# A nanobody against thiosulfate dehydrogenase

The target is the large subunit of a bacterial thiosulfate dehydrogenase [quinone], or possibly one domain of it: MKFLAPYEGTIFGVMRILIGLLFMQHGLQKVFGLFGGMPPEAPIFVKWVAGLIELVGGAMVAAGFMTRIAAFLCSGLMAAAYFMAHFGEGFFPIENGGELSILYCWIFLLIAAHGAGKFSVDGDGA

The starting binder is a 122-residue nanobody: QVQLVETGGGLVQAGGSLRLSCAASGNIYHILRMGWYRQAPGKQRELVAAIKIGGTIIYADSVQGRFTISRDNAKNAVYLQMNSLTPEDTAVYFCNANLTFDPDSPYKFDYWGQGTQVTVSS

Computed backbone of the complex, before any changes:
């Protein structure tokens, strides 16, 4: 089945934009208190480290600006989220609630390895 | 903004039963573990029973076979059926939840209820 192969570049570009925007939502929540905001007892590093990576990194990935570096940082955050918040709750991700963290981690790592692709400030091939 | 609401404590005679309930509300992504701790006067708070997100149940040795924990995922609630109670079970029972509010945070949040008194008379 090869009928999607001509559209790989377009699919990648759209996926990168949407994944970046999804991540940016969490940054808006943490930094600006949108979507119900953060719990008031949250550590400051969650707001300013995780929140800024999500907000700025998510926006950069969505725009395709300095895409490889931004995606790599977002991937690192998701690895940290998995191991710090989920891994200890069970070995298998189906049992520890961390499947989405793993998926984000690898999607962002793929973006970092691939480059910005289509519909990007960096330009396709960067 | 996460709140734990406990119900079901009280006074009961030895050999009797009580059922505790706890429901979590607020902005929750996943409850990773939810359950009950207890603290008797002059003692440290100890785990009684907990359910992990994957379904694993943990009981303290002292309550194994007498207490049963269960959950209702639709209500974010856990229930502790306490049977064959003895005066040594007298304590304040605290609901506890360990949870996340999104998939992105490298941090787990701990929330505690206000506690409910369980008193077992001889």
């Amino acid at each position: 089945m090869k009928f999607l192969a001509p559209y790989e570049g377009t699919i990648f570009g759209v996926m990168r934009i949407l994944i970046g925007l999804l991540f940016m939502q969490h940054g808006l929540q943490k930094v600006f208190g949108l979507f119900g905001g953060m719990p008031p007892e949250a550590p400051i590093f969650v707001k300013w480290v995780a929140g800024l990576i999500e907000l700025v990194g998510g926006a950069m990935v969505a725009a395709g600006f300095m895409t490889r570096i931004a995606a790599f940082l977002c991937s690192g955050l998701m690895a940290a989220a998995y191991f710090m918040a989920h891994f200890g709750e069970g070995f298998f991700p189906i049992e520890n609630g961390g499947e989405l963290s793993i998926l984000y981690c690898w999607i962002f790592l793929l973006i970092a390895a691939h480059g910005a692709g289509k519909f990007s400030v960096d330009g396709d091939g960067a | 903004q996460v709140q734990l609401v406990e119900t079901g404590g009280g006074l009961v005679q030895a050999g009797g039963s009580l059922r505790l309930s706890c429901a979590a509300s607020g902005n929750i992504y996943h409850i990773l573990r939810m359950g009950w701790y207890r603290q008797a006067p002059g003692k440290q708070r100890e785990l009684v029973a907990a359910i992990k997100i994957g379904g694993t149940i943990i009981y303290a040795d002292s309550v194994q076979g007498r207490f049963t924990i269960s959950r209702d995922n639709a209500k974010n609630a856990v229930y502790l059926q306490m049977n064959s109670l003895t005066p040594e079970d007298t304590a304040v029972y605290f609901c506890n939840a360990n949870l996340t509010f999104d998939p992105d945070s490298p941090y787990k949040f701990d929330y505690w209820g206000q506690g409910t008194q369980v008193t077992v008379s001889s």

The binder's CDR3 lies against target helices, where H26, K30 and E54 form a polar cluster beside the hydrophobic F23, L77 and M78. It also reaches the target's M38–V46 stretch, while CDR1 and CDR2 meet the loop residues E89 and G97 and their neighbors. Numbering runs sequentially along each chain and follows no antibody scheme.

All structures and binding effects here are predicted by computation, and none is a laboratory measurement. Each trial mutates the binder and is compared with the template, the best design up to that point.

## CDR3 and the polar cluster

Trial 1, F101D+F109Y, gives a far poorer predicted binder. In the template, the binder's F101 rests against target Q29, K30, M38 and P39, and its F109 against target P39 and A42. Both mutations add polarity at a largely nonpolar patch, a plausible cost, but the mutant cannot be placed reliably enough to show what happens.

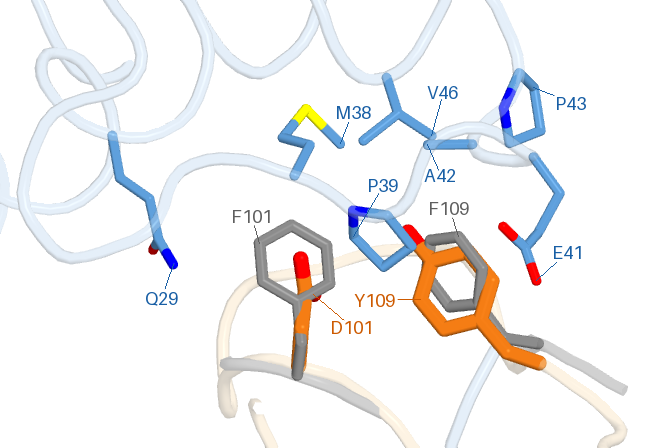
F101D+F109Y near target M38, P39 and A42, with old side chains in gray, new ones in orange and target residues in blue. In every panel, a dashed line is a polar contact in that particular model; the description keeps to bonds found in a majority of the models.

In trial 2, T100V makes a better predicted binder and becomes the template. Valine keeps threonine's branched shape but replaces its hydroxyl with a methyl group. Either residue only grazes target A85 and H86, and the binder's F101 loses contact with target Q29 and M38. An unfavorable approach between binder D102 and target E54 disappears, which may help, though the contacts do not clearly explain the gain.

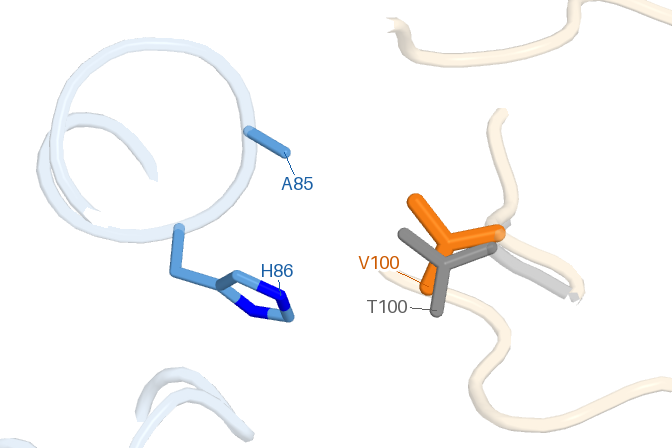
T100V beside target A85 and H86.

With F101D+D104I, trial 3 yields a much poorer predicted binder. The template's D104 has mixed surroundings: it forms a salt bridge with target K30 but sits close to the like-charged target E54. Isoleucine removes both attraction and repulsion, lying against target F23, H26, M78, L100 and Y104. The binder's D101 still touches target P39, now with a charged group against a nonpolar ring. Either mismatch could be responsible.

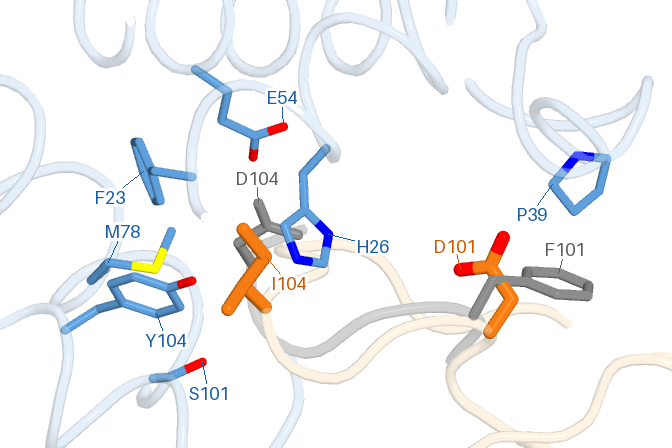
F101D+D104I with target P39, H26, E54 and M78.

D104F+Y107L, in trial 4, is a poorer predicted binder. The binder's F104 reaches target Y104 but cannot pair with target K30, which also loses its hydrogen bond from binder S105. The smaller L107 keeps target P43 and V46 but gives up the aromatic contact with target F45. The new hydrophobic contact apparently fails to repay these losses.

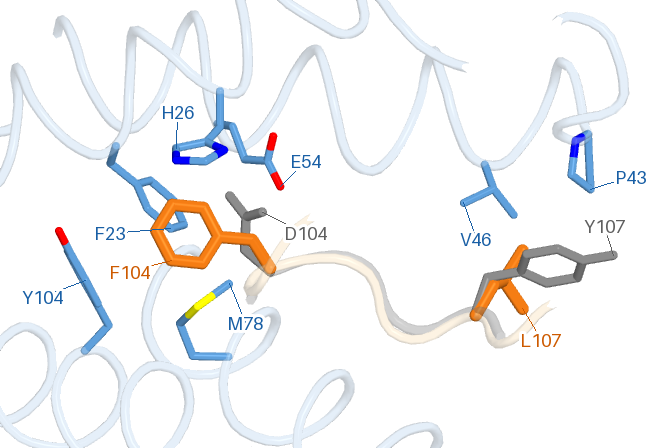
D104F+Y107L among target F23, H26, P43, V46 and Y104.

Trial 5 combines D102E+D104W, and the result is a far poorer predicted binder. The binder's longer E102 preserves a salt bridge to target K30 and adds a hydrogen bond to target H26. W104 meets the same residues as phenylalanine did, while binder S105 loses target K30 and binder P106 loses target L77. This suggests that the added bulk displaces the loop.

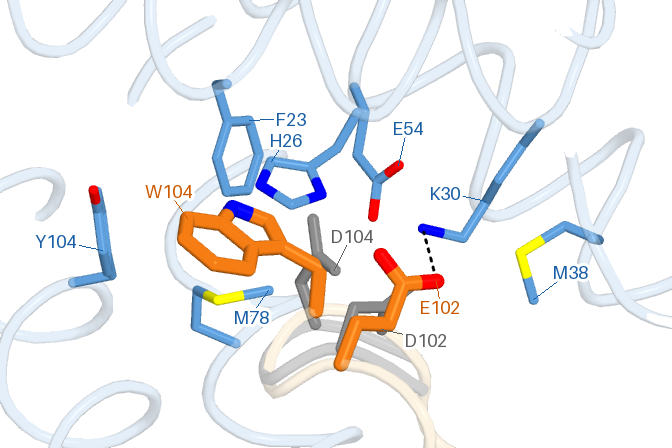
D102E+D104W near target H26, K30, E54 and M78.

The N98Y+S105G mutant of trial 6 is also a much poorer predicted binder. The template's N98 only brushes target E89, whereas its S105 hydrogen-bonds to target K30. Glycine removes that hydroxyl and may loosen the loop, and tyrosine needs more room than asparagine. No dependable model of the complex emerges to separate these effects.

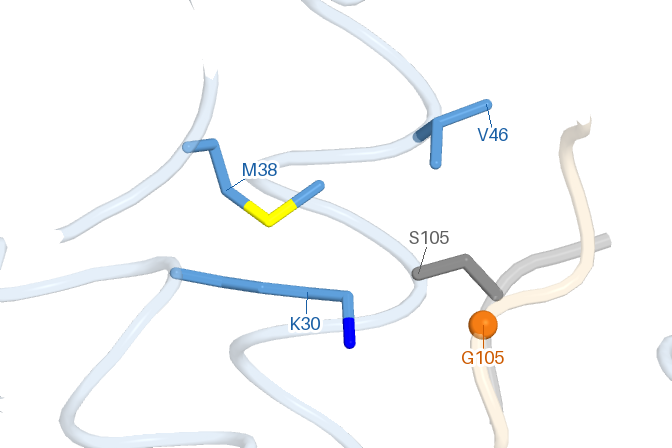
S105G near target K30, M38 and V46.

## CDR1 and the flanks of CDR3

Trial 7 tests Y29F alone and produces a poorer predicted binder. The template's Y29 lightly touches target G97 and L100, but F29 lies against target P39 in an altered pose. Binder H30 loses its hold on target G97, despite new bonds elsewhere to target E89 and E95. Since only a hydroxyl is removed, that group may help position CDR1.

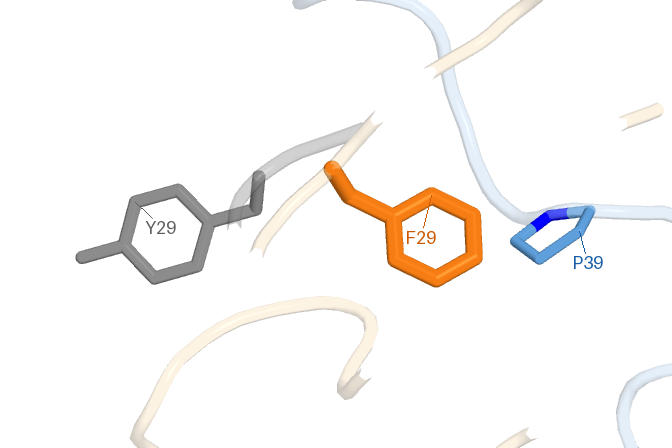
Y29F near target P39, with the old binder laid onto the new pose.

A far poorer predicted binder comes from Y29E+K108T in trial 8. Threonine is uncharged and cannot reproduce the salt bridge from binder K108 to target E89, while glutamate replaces the CDR1 ring with a negative charge. Both changes could hurt, but the mutant's placement is too uncertain to assign new contacts.

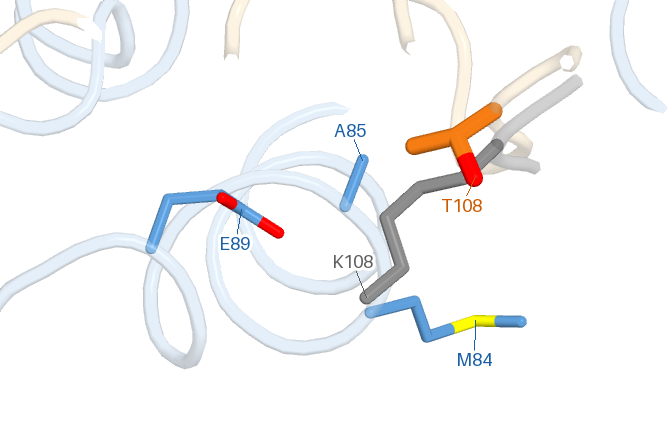
K108T near target M84, A85 and E89.

In trial 9, S105T+K108R is a better predicted binder, and both mutations enter the template. The binder's T105 retains the hydrogen bond to target K30 and, with its extra methyl group, also nestles against K30 and target V46. R108 preserves lysine's salt bridge to target E89 and its contact with target A85. Binder P106 gains target A81, although some contacts with target F23 and V46 are lost elsewhere. The pair seems to improve the fit while keeping its polar partners.

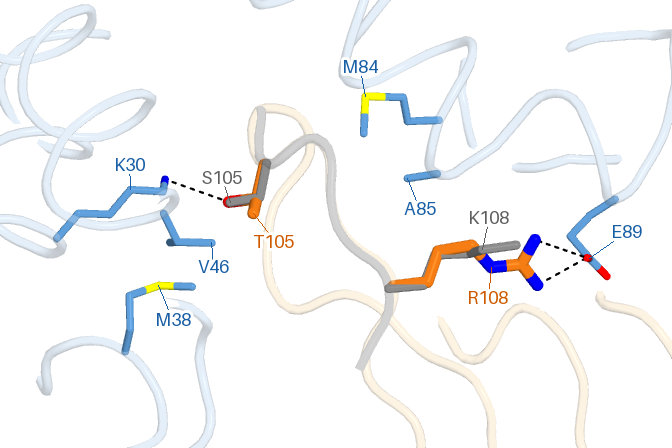
S105T+K108R with target K30, V46, A85 and E89.

H30T+Y107I makes trial 10 a poorer predicted binder. The template's H30 lies against target G97 and hydrogen-bonds to its backbone, whereas the shorter threonine finds no lasting partner. The binder's I107 retains target P43 and F45 and adds V46. The loss in CDR1 is the more visible explanation, though the missing tyrosine ring may matter too.

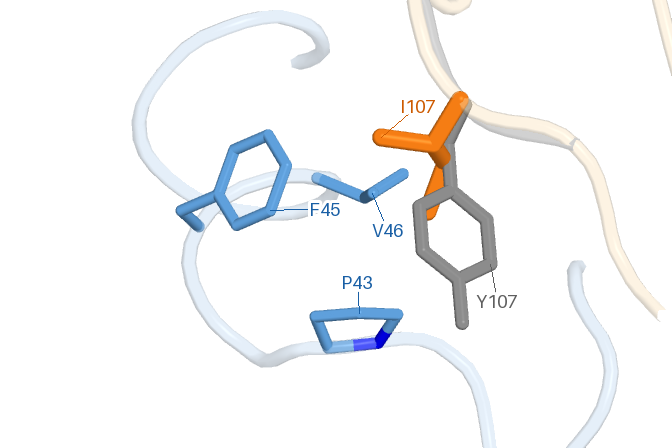
Y107I beside target P43, F45 and V46.

Trial 11, Y29A+T105S, leaves a far poorer predicted binder. The binder's A29 makes no persistent contact, and its neighbor H30 no longer rests on target G97. Serine at binder position 105 merely skims target V46, A81 and A85, without the bond to target K30. Serine made that bond in earlier templates, so its loss may reflect a wider shift in the pose.

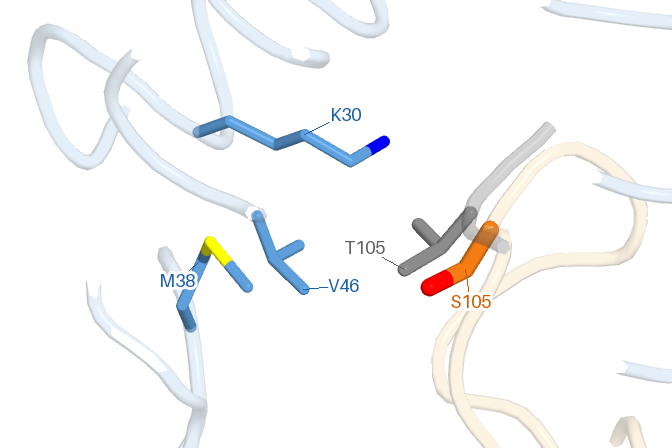
T105S near target K30, M38 and V46.

For trial 12, the single mutation P106M gives a poorer predicted binder. The binder's proline fits against target L77, A80, A81 and M84. Methionine keeps A80 and M84 and reaches target F45, but loses L77 and A81. Hydrophobicity alone seems insufficient: this surface probably suits a compact ring that also restrains the loop's backbone.

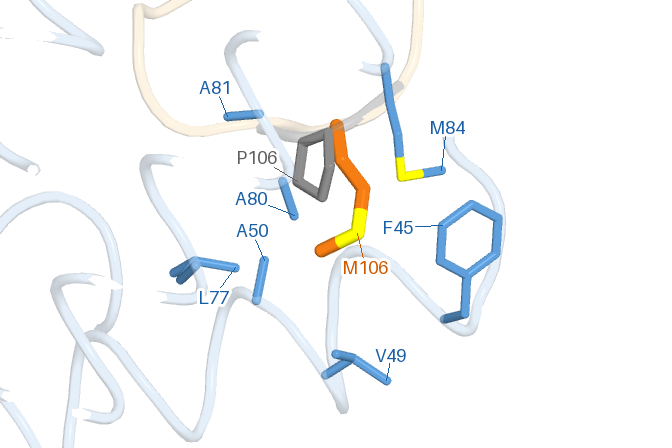
P106M among target F45, L77, A80, A81 and M84.

Y29L, on its own in trial 13, is a much poorer predicted binder. Leucine does not sustain tyrosine's light contacts with target G97 and L100. Binder H30 again loses its packing against target G97, and binder P103 loses its backbone hydrogen bond with target S101. Together with the other substitutions here, this suggests that tyrosine supports the binding geometry more than its sparse contacts imply.

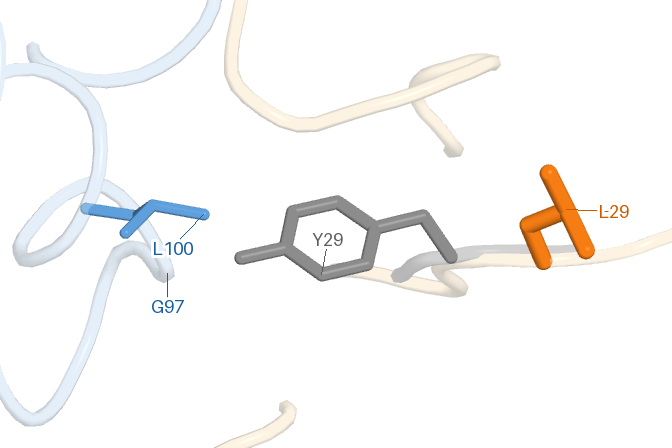
Y29L near target G97 and L100.

## The E89 loop and the tip of CDR3

Trial 14 pairs K52R+P106Y and gives a far poorer predicted binder. The template's K52 makes only glancing contact with target G88 and E89, and arginine keeps its charge. Tyrosine puts a large side chain in proline's snug place beside target L77 and A81. A poor fit there would agree with P106M, but no trustworthy pose is available to check it.

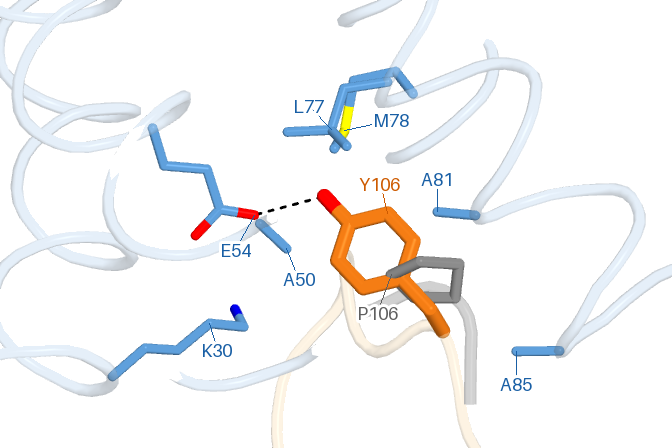
P106Y near target L77, M78, A81 and A85.

With L32Y+F101R, trial 15 is a poorer predicted binder. The binder's Y32 keeps leucine's contact with target E89 and adds hydrogen bonds to target H86 and the backbone of N96. R101 stays against target P39 and bonds to the backbone of target G37. However, the salt bridge from binder D102 to target K30 disappears, as do CDR2 contacts with target E95 and N96. The new bonds appear to come at the expense of established ones.

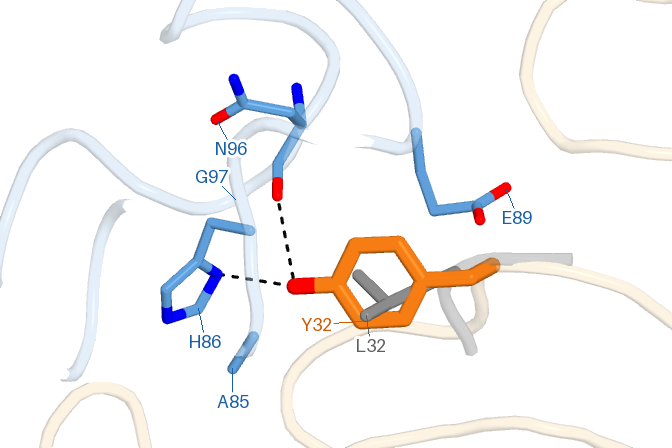
L32Y beside target H86, E89 and N96.

K52N+D104S, in trial 16, yields a better predicted binder and is carried forward. Where lysine hardly engaged the target, the binder's N52 hydrogen-bonds to both the side chain and the backbone of target E89. S104 gives up aspartate's salt bridge and its bond to target H26, but hydrogen-bonds to target K30 and E54 while still touching M78. A hydroxyl can both donate and accept, so it plausibly suits these opposite charges better than a carboxylate. Either mutation, or both, may supply the gain.

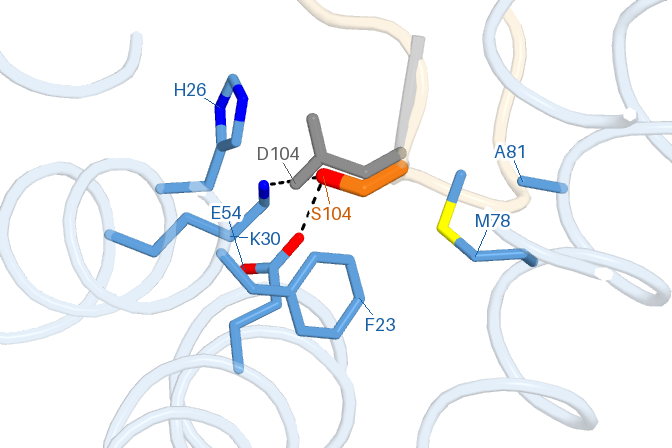
D104S among target H26, K30, E54 and M78.

In trial 17, G54R+S104E produces a poorer predicted binder. The binder's E104 restores a salt bridge to target K30 and a hydrogen bond to target H26, but also the repulsion from target E54. R54 lies against target E89 and G90, without glycine's backbone bond to target E95, and binder N52 loses its bond to the E89 side chain. Both regions appear to lose a good polar match.

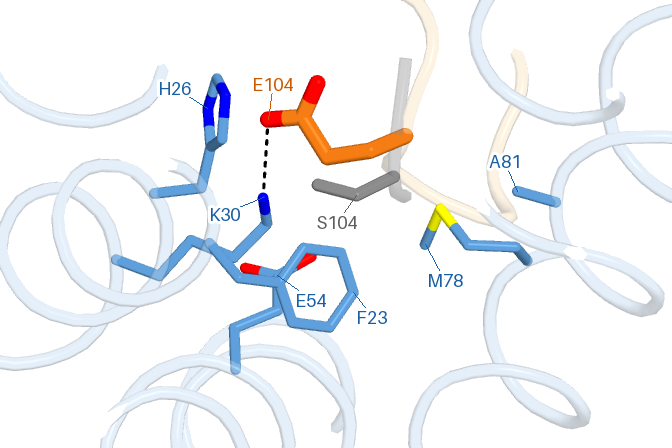
S104E among target H26, K30, E54 and M78.

## The whole interface

The best design is that of trial 16, carrying K52N+T100V+D104S+S105T+K108R. It is a far better predicted binder than the starting nanobody, and its interface is modelled with confidence.

Its sequence is: QVQLVETGGGLVQAGGSLRLSCAASGNIYHILRMGWYRQAPGKQRELVAAINIGGTIIYADSVQGRFTISRDNAKNAVYLQMNSLTPEDTAVYFCNANLVFDPSTPYRFDYWGQGTQVTVSS

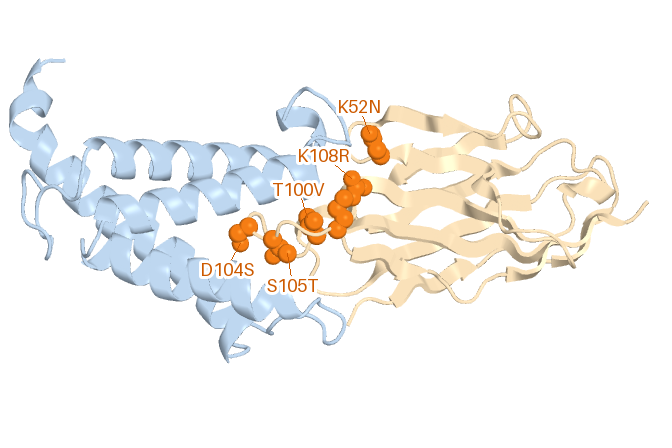
The final complex, with the target in pale blue, the binder in pale orange and side chains that differ from the start as orange spheres.

The predictions favor a CDR3 that meets the target's polar cluster with modestly sized side chains: D102 paired with target K30, S104 bridging target K30 and E54, and T105 bonding to K30 beside target V46. Around these, they favor binder P103 against target H26 and L100, compact P106 against the target's L77–M84 helix, and V100 at the margin. Aromatic binder residues F101, Y107 and F109 cover the target's M38–F45 stretch.

At target E89, the favored partners are the binder's positive R108 and neutral, hydrogen-bonding N52. Binder H30 and G54 hold the target backbone at G97 and E95, and Y29 is preferred to every replacement tried.

The clearest changes to avoid are replacing binder Y29 and exchanging P106 for a larger residue. Evidence from paired mutations also argues against charge at binder position 101, bulky hydrophobic or acidic residues at 104, and removal of the hydroxyl at 105 or the positive charge at 108.